Student: The acyl carrier protein AcpXL has one standout residue, the serine that carries its phosphopantetheine arm. How does an antibody Fv recognise the surface around it?

Target sequence: MAQQVEPQVLALLERYNPKKIEVTRETALGDDLNIDSVAAMDVVMEIEDMFEIDVPINQVADLRTVGDLVDLVRRQVEKD

Starting Fv: VH: QVQLVESGGGVVQPGTSLRLSCAASGFTVSDNEMHWVRQAPGKGLEWVAIILLDSGRKYYADSVKGRFTISRDNSRNTLYLQMNSLRAEDTAVYYCAKSSRTITGGDSSRITHWGQGTLVTVSS VL: DIQMTQSPSTLSASVGDRVTITCRASQSVYSFLAWYQQKPGKAPKLLIYKASNLESGVPLRFSGSGSGTEFTLTISSLQPDDFATYYCQQQFSYWTFGQGTKVEIK

Computed backbone of the complex, before any changes:
């Protein structure tokens, strides 16, 4: 489960990648993927459903990159 | 045409409760992010709450968290704001607002339609 | 907690003037910023979304620019209908409005 976090988060983020840019851990959530407050809340909901975890939305709003999001999700998965 | 009509405002005592309603027409409430935004007399705008379209997840400003509850009744196409433990600083015109966004991402959400507002006055 | 600060708080201008209002964020909000117009006793009206996009039906004399922490609303030639208070709003982390800028027409 924890070893699948990065591939699954990347797959989910493709919904937010209409320009089909190469998504890496350094990809910016705001600048590169245009994820605003509402989009971030939707992403959190999908992650929580996918991994059956709780994700603190206030921590997600402060993240800058895809890698930061993956690391946050991995930490929450490993707590359970 | 999209229309939002707030009601339920009035003059109340501190510590009491009040429920605001927002009747929507021209669109389906559950298909949109819906907000409450308030404006104290002579002051600026303050965001209060959102309910998300799919999940029905709810988020609140810190100033109202734990006291206010946003909700909707899809059969009546109506948004609500339940306000408990009212304080003098809650005195404001309360607006119901509808956002519009692109589902595919890459575009921002925007608040495109507002109701006329309903005044809540909390005074002793 | 992203704070939005508008300047000036009030300005007076003549019909035909170019008017500029600025909005500064306490941290980057990228381009997730909207501008609203509000007339006394009325609900706000959306003018600009995502920093620079003009909402449908808004006169072309309105334009927005900026990204990150500094944003500008410009009215290229002020008209009598533009007497109002203007608010910016960041949409990156929750929603925060600026304190407003009142535009008075001489």
């Amino acid at each position: 489960m924890a070893q699948q976090v990065e591939p699954q988060v990347l797959a989910l983020l493709e919904r937010y990648n209409p320009k089909k840019i190469e998504v890496t851990r350094e990809t910016a959530l705001g600048d590169d993927l245009n994820i605003d407050s509402v989009a971030a809340m939707d992403v959190v909901m999908e992650i929580e459903d996918m991994f059956e975890i709780d994700v603190p939305i206030n921590q997600v709003a402060d993240l800058r990159t895809v890698g930061d999001l993956v690391d946050l999700v991995r930490r929450q998965v490993e707590k359970d | 045409q999209v229309q939002l009509v707030e009601s339920g405002g009035g003059v109340v005592q501190p510590g009491t409760s009040l429920r605001l309603s927002c009747a929507a027409s021209g669109f389906t409430v559950s298909d949109n992010e819906m907000h409450w935004v308030r404006q104290a007399p002579g002051k600026g705008l303050e965001w209060v709450a959102i309910i998300l379209l799919d999940s029905g997840r709810k988020y609140y400003a810190d100033s109202v968290k734990g006291r206010f509850t946003i909700s909707r009744d899809n059969s009546r196409n109506t948004l609500y704001l339940q306000m408990n433990s009212l304080r003098a600083e809650d005195t404001a015109v309360y607006y119901c607002a509808k956002s519009s966004r692109t589902i595919t991402g890459g575009d921002s959400s925007r608040i495109t339609h507002w109701g006329q507002g309903t005044l809540v006055t909390v005074s002793s | 907690d992203i704070q939005m600060t508008q300047s000036p708080s009030t300005l007076s201008a003549s019909v035909g003037d170019r008017v500029t209002i600025t909005c500064r964020a306490s941290q980057s909000v990228y381009s997730f910023l909207a501008w609203y117009q509000q007339k006394p006793g009325k609900a706000p009206k959306l003018l600009i979304y995502k920093a620079s996009n003009l909402e449908s039906g808004v006169p072309l004399r309105f334009s927005g620019s900026g990204s990150g922490t500094e944003f500008t609303l410009t009215i290229s030639s002020l008209q009598p209908d533009d007497f109002a208070t203007y608010y910016c709003q960041q949409q990156f982390s929750y929603w925060t409005f600026g304190q407003g800028t009142k535009v008075e027409i001489k």

Tutor: The structures and binding effects here all come from computation, not measurement. Numbering is sequential along each chain; antibody residues are marked heavy or light, and all others are the target's. That serine, Ser37, hydrogen-bonds with light CDR3. Both chains pack against nearby Val38 and Met41, while heavy Arg57 and heavy Arg101 form salt bridges with Glu48 and Asp42, respectively. Each design is compared with its parent, the best one so far.

Student: Take heavy Ser108→Asn/light Ser93→Phe. The heavy serine grazes Asp36, the light one Ser37 and Ala61. True or false: this design binds less tightly than the parent.

Tutor: True, it is predicted to bind less tightly. No reliable pose emerges, and neither mutation can be blamed separately.

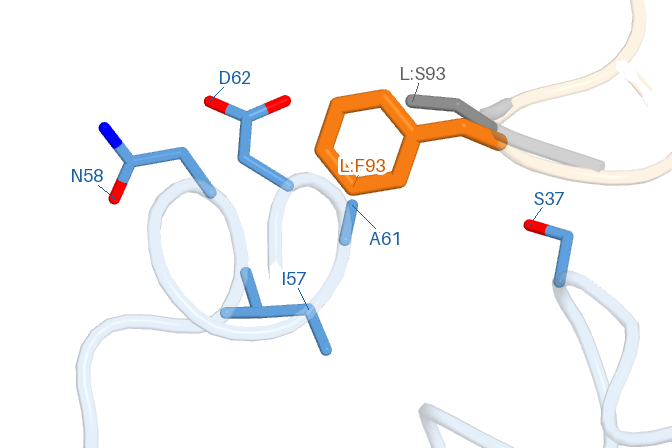
Light Ser93→Phe is overlaid on the parent's pose near Ser37 and Ala61, with the old side chain gray, the new one orange and target residues blue. Only one of the repeated predictions is pictured each time, with dashes for its possible hydrogen bonds; the text counts only contacts that most of the models share.

Student: Light Phe32 lies against Gly30, Asn34, Ile35 and Asp36. True or false: light Phe32→Ser would cost some binding.

Tutor: True, predicted binding is lost. The pose is uncertain, but serine is probably too small to cover the stretch that the ring spans.

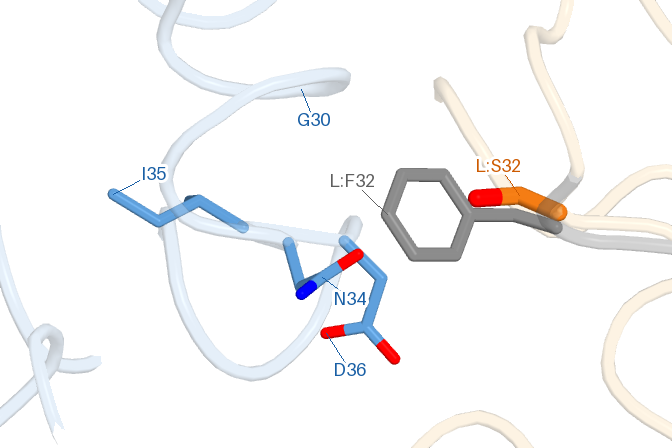
Light Phe32→Ser is overlaid on the parent's pose beside Gly30, Asn34, Ile35 and Asp36.

Student: Heavy Ile50 just reaches Val38. Is complex formation favoured or disfavoured by heavy Ile50→Leu?

Tutor: Disfavoured in the model, with no dependable pose. The two side chains are the same size, so branching may matter here.

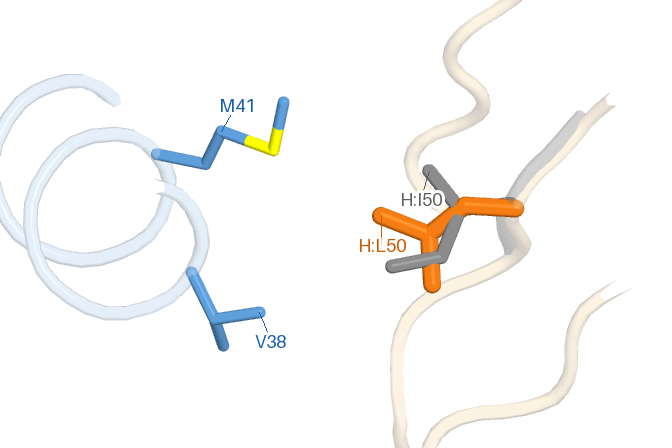
Heavy Ile50→Leu is overlaid on the parent's pose near Val38 and Met41.

Student: Heavy Thr104 brushes Pro18. In what direction, if any, would heavy Thr104→Met move binding?

Tutor: Downward, by prediction. The complex is poorly defined, and that faint original contact offers no explanation. The starting Fv remains the parent.

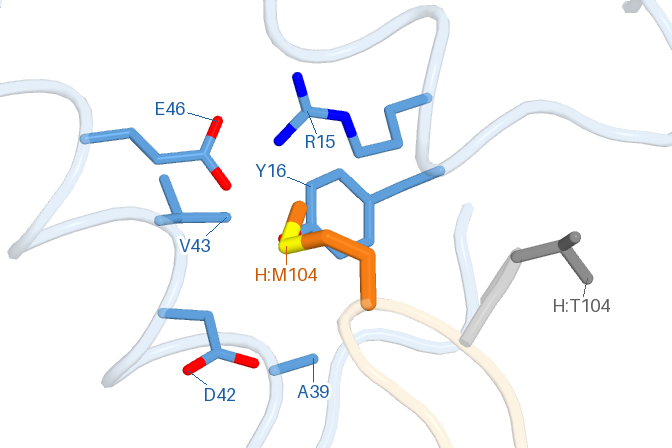
Heavy Thr104→Met is overlaid on the parent's pose near Tyr16, Ala39 and Asp42.

Student: Light Trp95 rests against Ser37, Val38 and Met41. True or false: the light Trp95→Phe design binds less tightly than the parent.

Tutor: False; it is predicted to bind more tightly and becomes the parent. Phenylalanine keeps Ser37 and Val38, while heavy Ile50 takes up packing against Met41. The smaller ring may let the two chains settle more snugly around this helix.

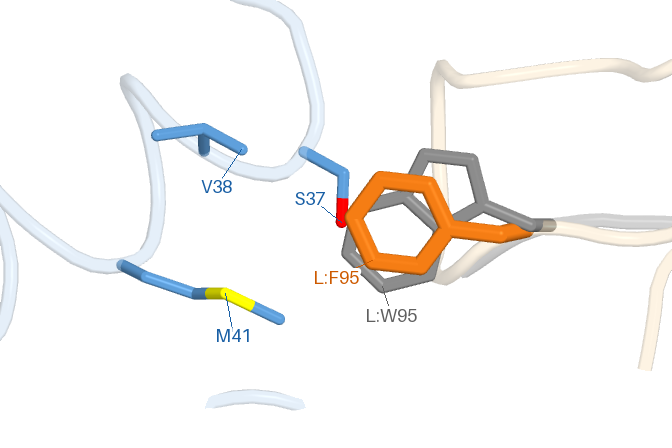
Light Trp95→Phe is shown with Ser37, Val38 and Met41.

Student: Heavy Arg57 lies along Met45 and pairs with Glu48. True or false: heavy Arg57→Met would cost some binding.

Tutor: True, and the computed loss is large. No trustworthy pose results. Methionine offers a long nonpolar side chain but no charge, so losing the salt bridge is the likely cause.

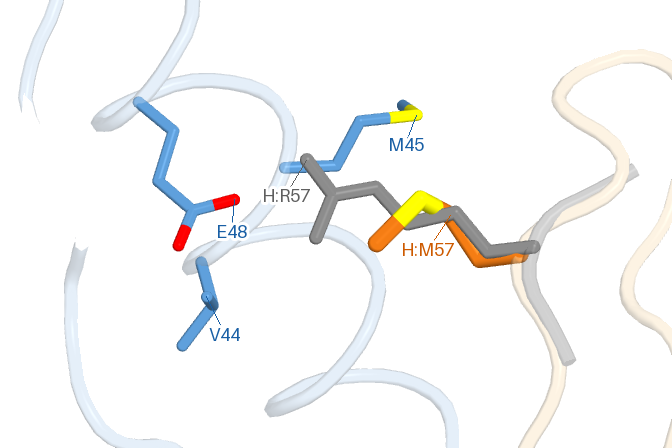
Heavy Arg57→Met is overlaid on the parent's pose beside Val44, Met45 and Glu48.

Student: Heavy Gly106 skims Leu33 and Asn34. Is complex formation favoured or disfavoured by heavy Gly106→Leu?

Tutor: Disfavoured, the prediction says, and the new contacts are uncertain. The loop may need glycine's flexibility or lack room for leucine.

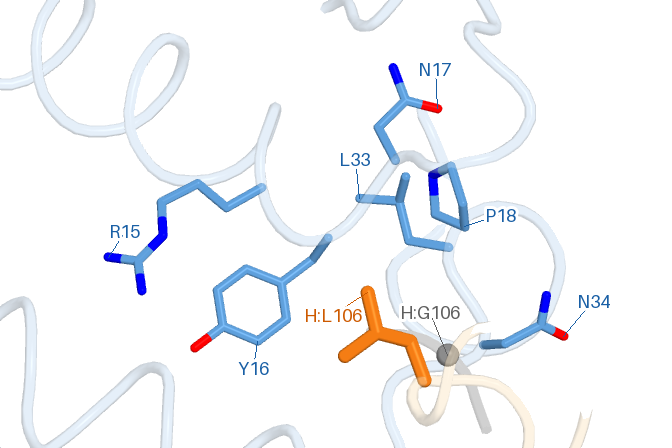
Heavy Gly106→Leu appears near Tyr16, Pro18, Leu33 and Asn34.

Student: Heavy Tyr59 contacts Met41 and Ile57, and light Ser93 still grazes Ser37 and Ala61. Which way, if any, would heavy Tyr59→Phe/light Ser93→Thr move binding?

Tutor: Downward in the model, without a settled pose. Both mutations are conservative, one removing a hydroxyl and the other adding a methyl, and either could be responsible.

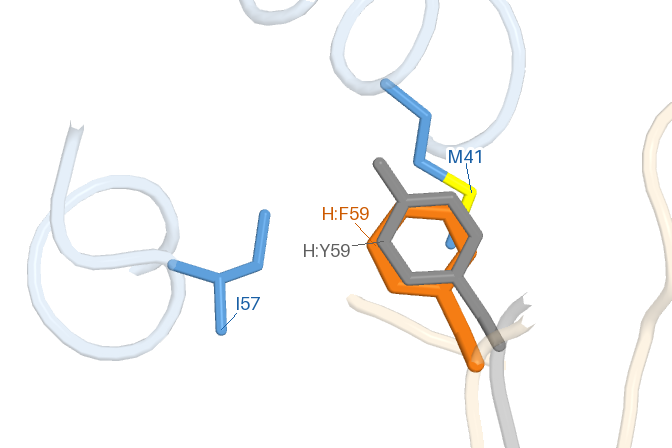
Heavy Tyr59→Phe is shown with Met41 and Ile57.

Student: Heavy Ser99 has no consistent target contact, and heavy Asp107 only brushes Asp36. True or false: heavy Ser99→His/heavy Asp107→Tyr binds less tightly than the parent.

Tutor: False; modelled binding is tighter, and both mutations carry forward. The histidine packs against Val38, the tyrosine grazes Asn34, and heavy Ser109 gains a hydrogen bond to Asp36. Extra packing could help, as could removing a negative charge near Asp36, but their contributions cannot be separated.

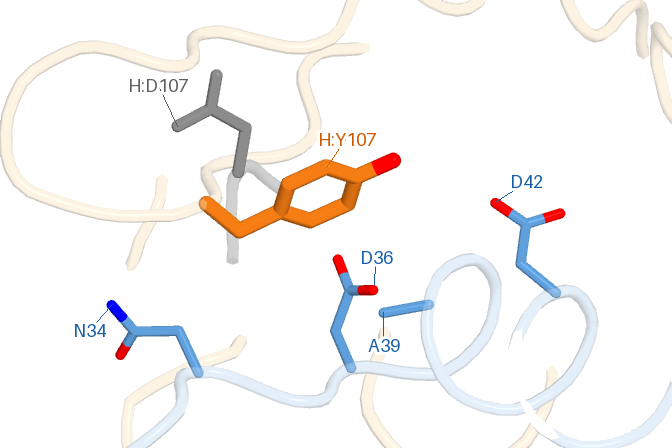
Heavy Asp107→Tyr appears with Asn34, Asp36, Ala39 and Asp42.

Student: Light Gln91 shares a backbone-to-backbone hydrogen bond with Ser37. True or false: light Gln91→Lys would cost some binding.

Tutor: True, predicted binding falls. Yet lysine keeps that bond and adds a salt bridge to Asp36, heavy Gly106 gains a backbone bond to Asn34, and light Phe95 reaches Met41. These contacts don't explain the loss. Perhaps shielding the lysine's charge from water costs more than they repay.

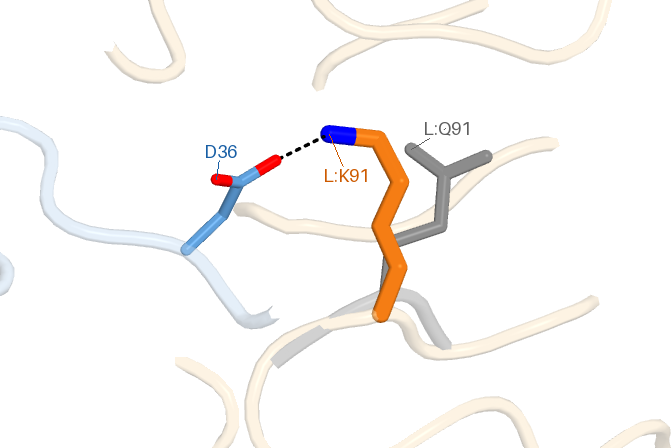
Light Gln91→Lys is shown beside Asp36.

Student: Heavy Asp54 makes no lasting contact, while light Tyr30 lies against Gly30 and Asp31. Is complex formation favoured or disfavoured by heavy Asp54→Glu/light Tyr30→Asp?

Tutor: Favoured in the prediction, making this the parent. Light Asp30 forms a salt bridge with Arg64, despite sitting against the like-charged Asp31. Arg64 also gains a backbone hydrogen bond with light Ser28 and packing from light Phe92. Heavy Glu54 only skims Arg15, so engaging Arg64 is a plausible explanation, though neither mutation appears alone.

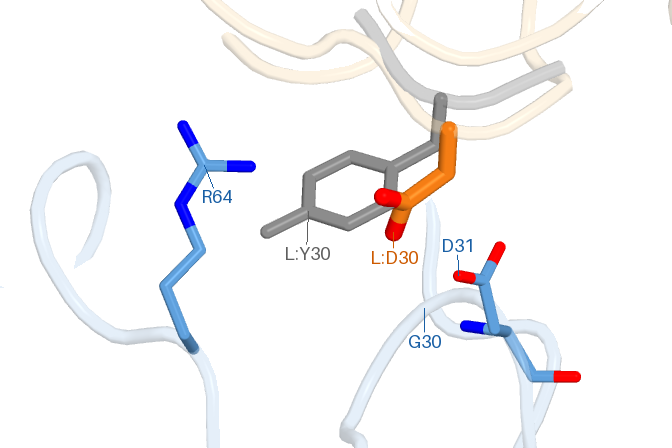
Light Tyr30→Asp appears with Gly30, Asp31 and Arg64.

Student: Light Tyr94 contacts Met41 and bonds to Ser37 through its backbone. In what direction, if any, would light Tyr94→Phe move binding?

Tutor: No direction; predicted binding stays about level, and the parent is kept. Both contacts survive and the ring also meets Ile57, so the hydroxyl seems dispensable.

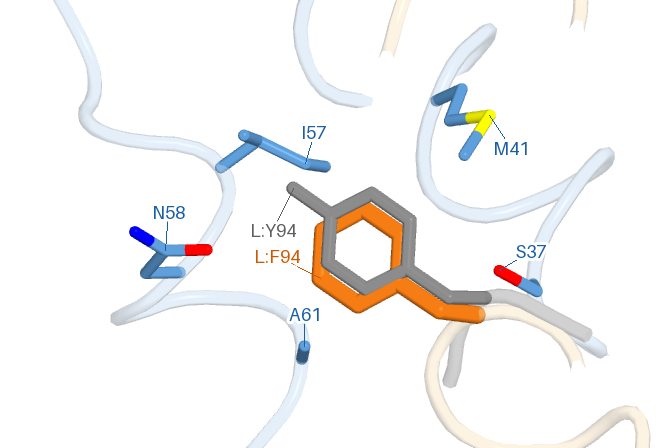
Light Tyr94→Phe is shown with Ser37, Met41 and Ile57.

Student: Now pair that mutation with one at heavy Ile103, which has no regular target contact. True or false: heavy Ile103→Tyr/light Tyr94→Phe binds less tightly than the parent.

Tutor: False; computed binding is roughly equal, and neither is kept. The phenylalanine behaves as before, the new tyrosine brushes Pro18, and light Gln27 gains a hydrogen bond to Arg64. These additions apparently count for little here.

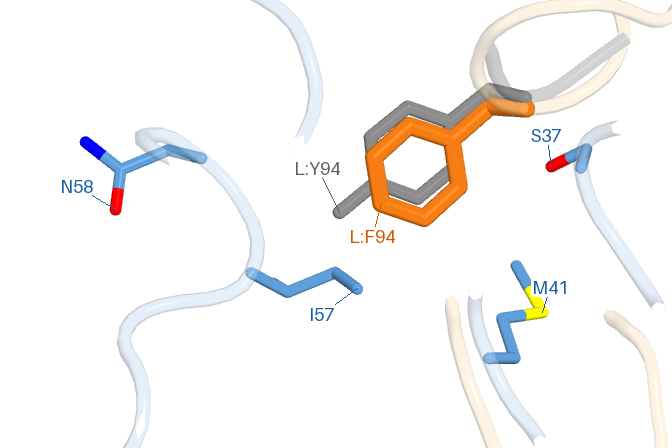
Light Tyr94→Phe in the paired design appears with Ser37, Met41, Ile57 and Asn58.

Student: Light Asp30 pairs with Arg64 but sits against Asp31. True or false: light Asp30→Arg would cost some binding.

Tutor: True, a great deal of predicted binding is lost. The arginine only skims Gly30, Asp31, Leu63 and Arg64. The salt bridge goes, as do the contacts of light Ser28 and light Phe92 with Arg64. Complementing Arg64 seems to matter more than complementing Asp31.

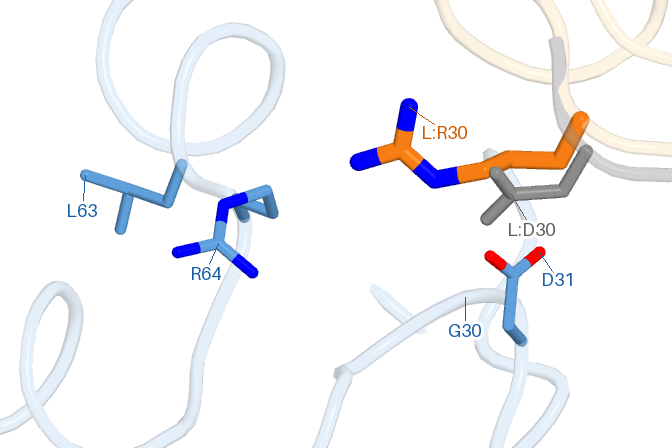
Light Asp30→Arg is shown with Gly30, Asp31, Leu63 and Arg64.

Student: Light Ser28 makes that backbone hydrogen bond to Arg64. Is complex formation favoured or disfavoured by light Ser28→Thr?

Tutor: Disfavoured, as modelled. Packing against Arg64 replaces the hydrogen bond, and heavy Arg101 picks up contact with Val38. Threonine's extra methyl may nudge the backbone away from a useful bonding geometry.

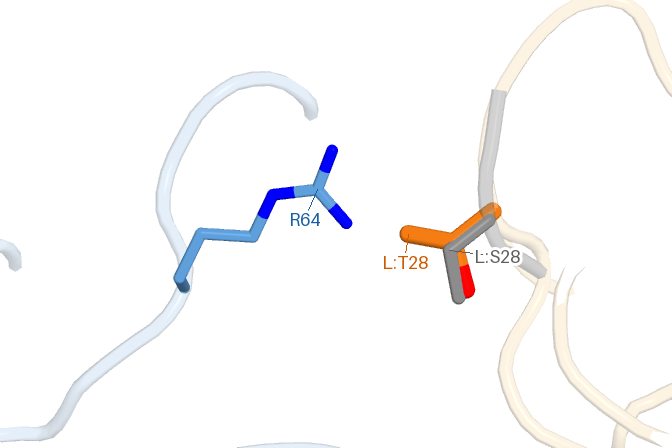
Light Ser28→Thr appears beside Arg64.

Student: Heavy Arg57 holds Met45 and Glu48; light Phe92 bonds to the Ser37 backbone and leans on Arg64. Which way, if any, would heavy Arg57→Met/light Phe92→Asp move binding?

Tutor: Sharply downward in the prediction, with no reliable pose. The heavy mutation alone causes a large drop in an earlier parent, so it may account for this one. The aspartate brings no rescue, but its own effect is unknown.

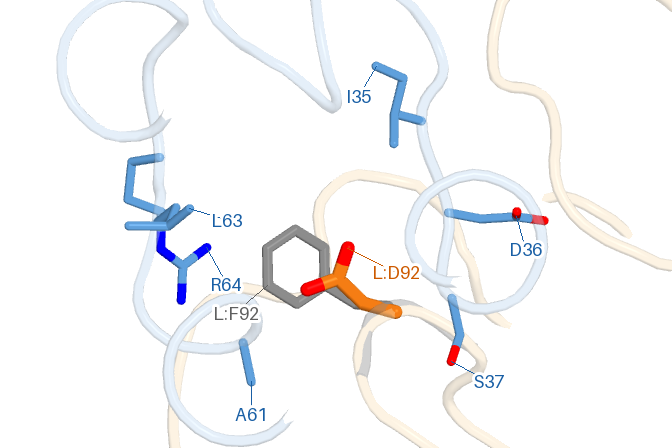
Light Phe92→Asp is overlaid on the parent's pose near Asp36, Ser37 and Arg64.

Student: In this parent, heavy Thr104 has no persistent target contact. True or false: the heavy Thr104→Asp design binds less tightly.

Tutor: False; it is predicted to bind more tightly, and the mutation stays. The aspartate has no persistent contact either. Light Gln27 gains a hydrogen bond to Arg64, but that bond also appears in an earlier design without benefit, so the contacts leave the gain unexplained.

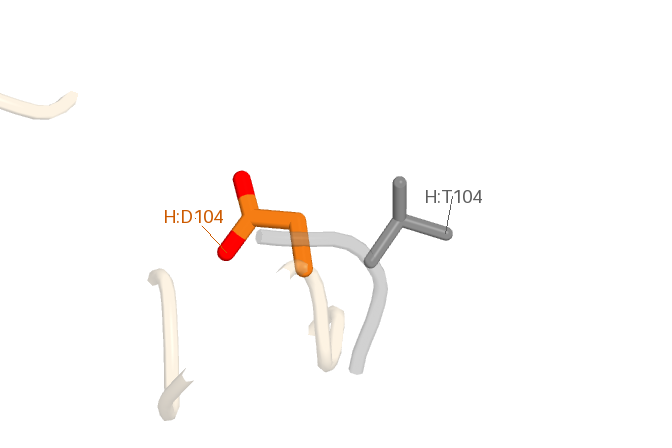
Heavy Thr104→Asp is shown with no target residue close enough to draw.

Student: Which design is best overall?

Tutor: That one. It carries heavy Asp54→Glu/Ser99→His/Thr104→Asp/Asp107→Tyr and light Tyr30→Asp/Trp95→Phe. Its predicted binding is far better than the starting Fv's, and its interface is modelled with confidence.

Final Fv: VH: QVQLVESGGGVVQPGTSLRLSCAASGFTVSDNEMHWVRQAPGKGLEWVAIILLESGRKYYADSVKGRFTISRDNSRNTLYLQMNSLRAEDTAVYYCAKHSRTIDGGYSSRITHWGQGTLVTVSS VL: DIQMTQSPSTLSASVGDRVTITCRASQSVDSFLAWYQQKPGKAPKLLIYKASNLESGVPLRFSGSGSGTEFTLTISSLQPDDFATYYCQQQFSYFTFGQGTKVEIK

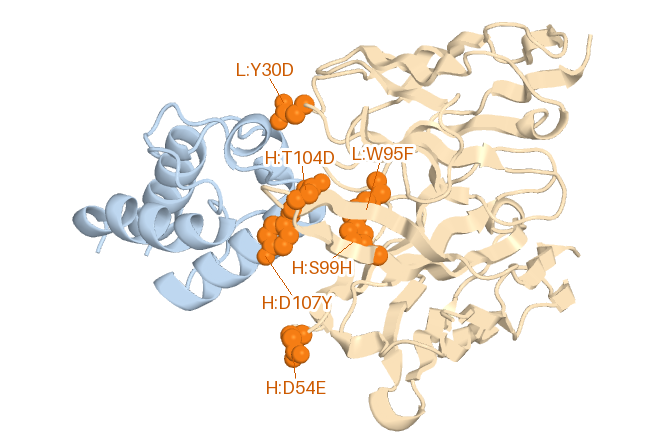
The whole final complex shows the target in pale blue and the Fv in pale orange, with side chains that differ from the start as orange spheres.

Student: So what does this target want from a binder?

Tutor: The predictions favour backbone hydrogen bonds to Ser37 from light residues 91, 92 and 94, surrounded by well-fitted packing. Light Phe32 covers Gly30 and Asn34 through Asp36. Val38 takes heavy His99 and light Phe95, where phenylalanine does better than tryptophan. Met41 takes heavy Ile50, heavy Leu52, heavy Tyr59 and either tyrosine or phenylalanine at light 94. In the final model, heavy Tyr107 also rests against Tyr16.

Around that centre, they favour matched charges: arginines at heavy 57 and 101 for Glu48 and Asp42, and aspartate at light 30 for Arg64, supported by light Ser28 and light Phe92. Heavy 104 does better with aspartate and worse with methionine, for unclear reasons.

Above all, they argue against removing the charge at heavy 57 or reversing it at light 30. They also discourage shrinking light Phe32 to serine, putting leucine at heavy 50 or 106, and placing lysine at light 91, where an extra salt bridge still comes with weaker predicted binding.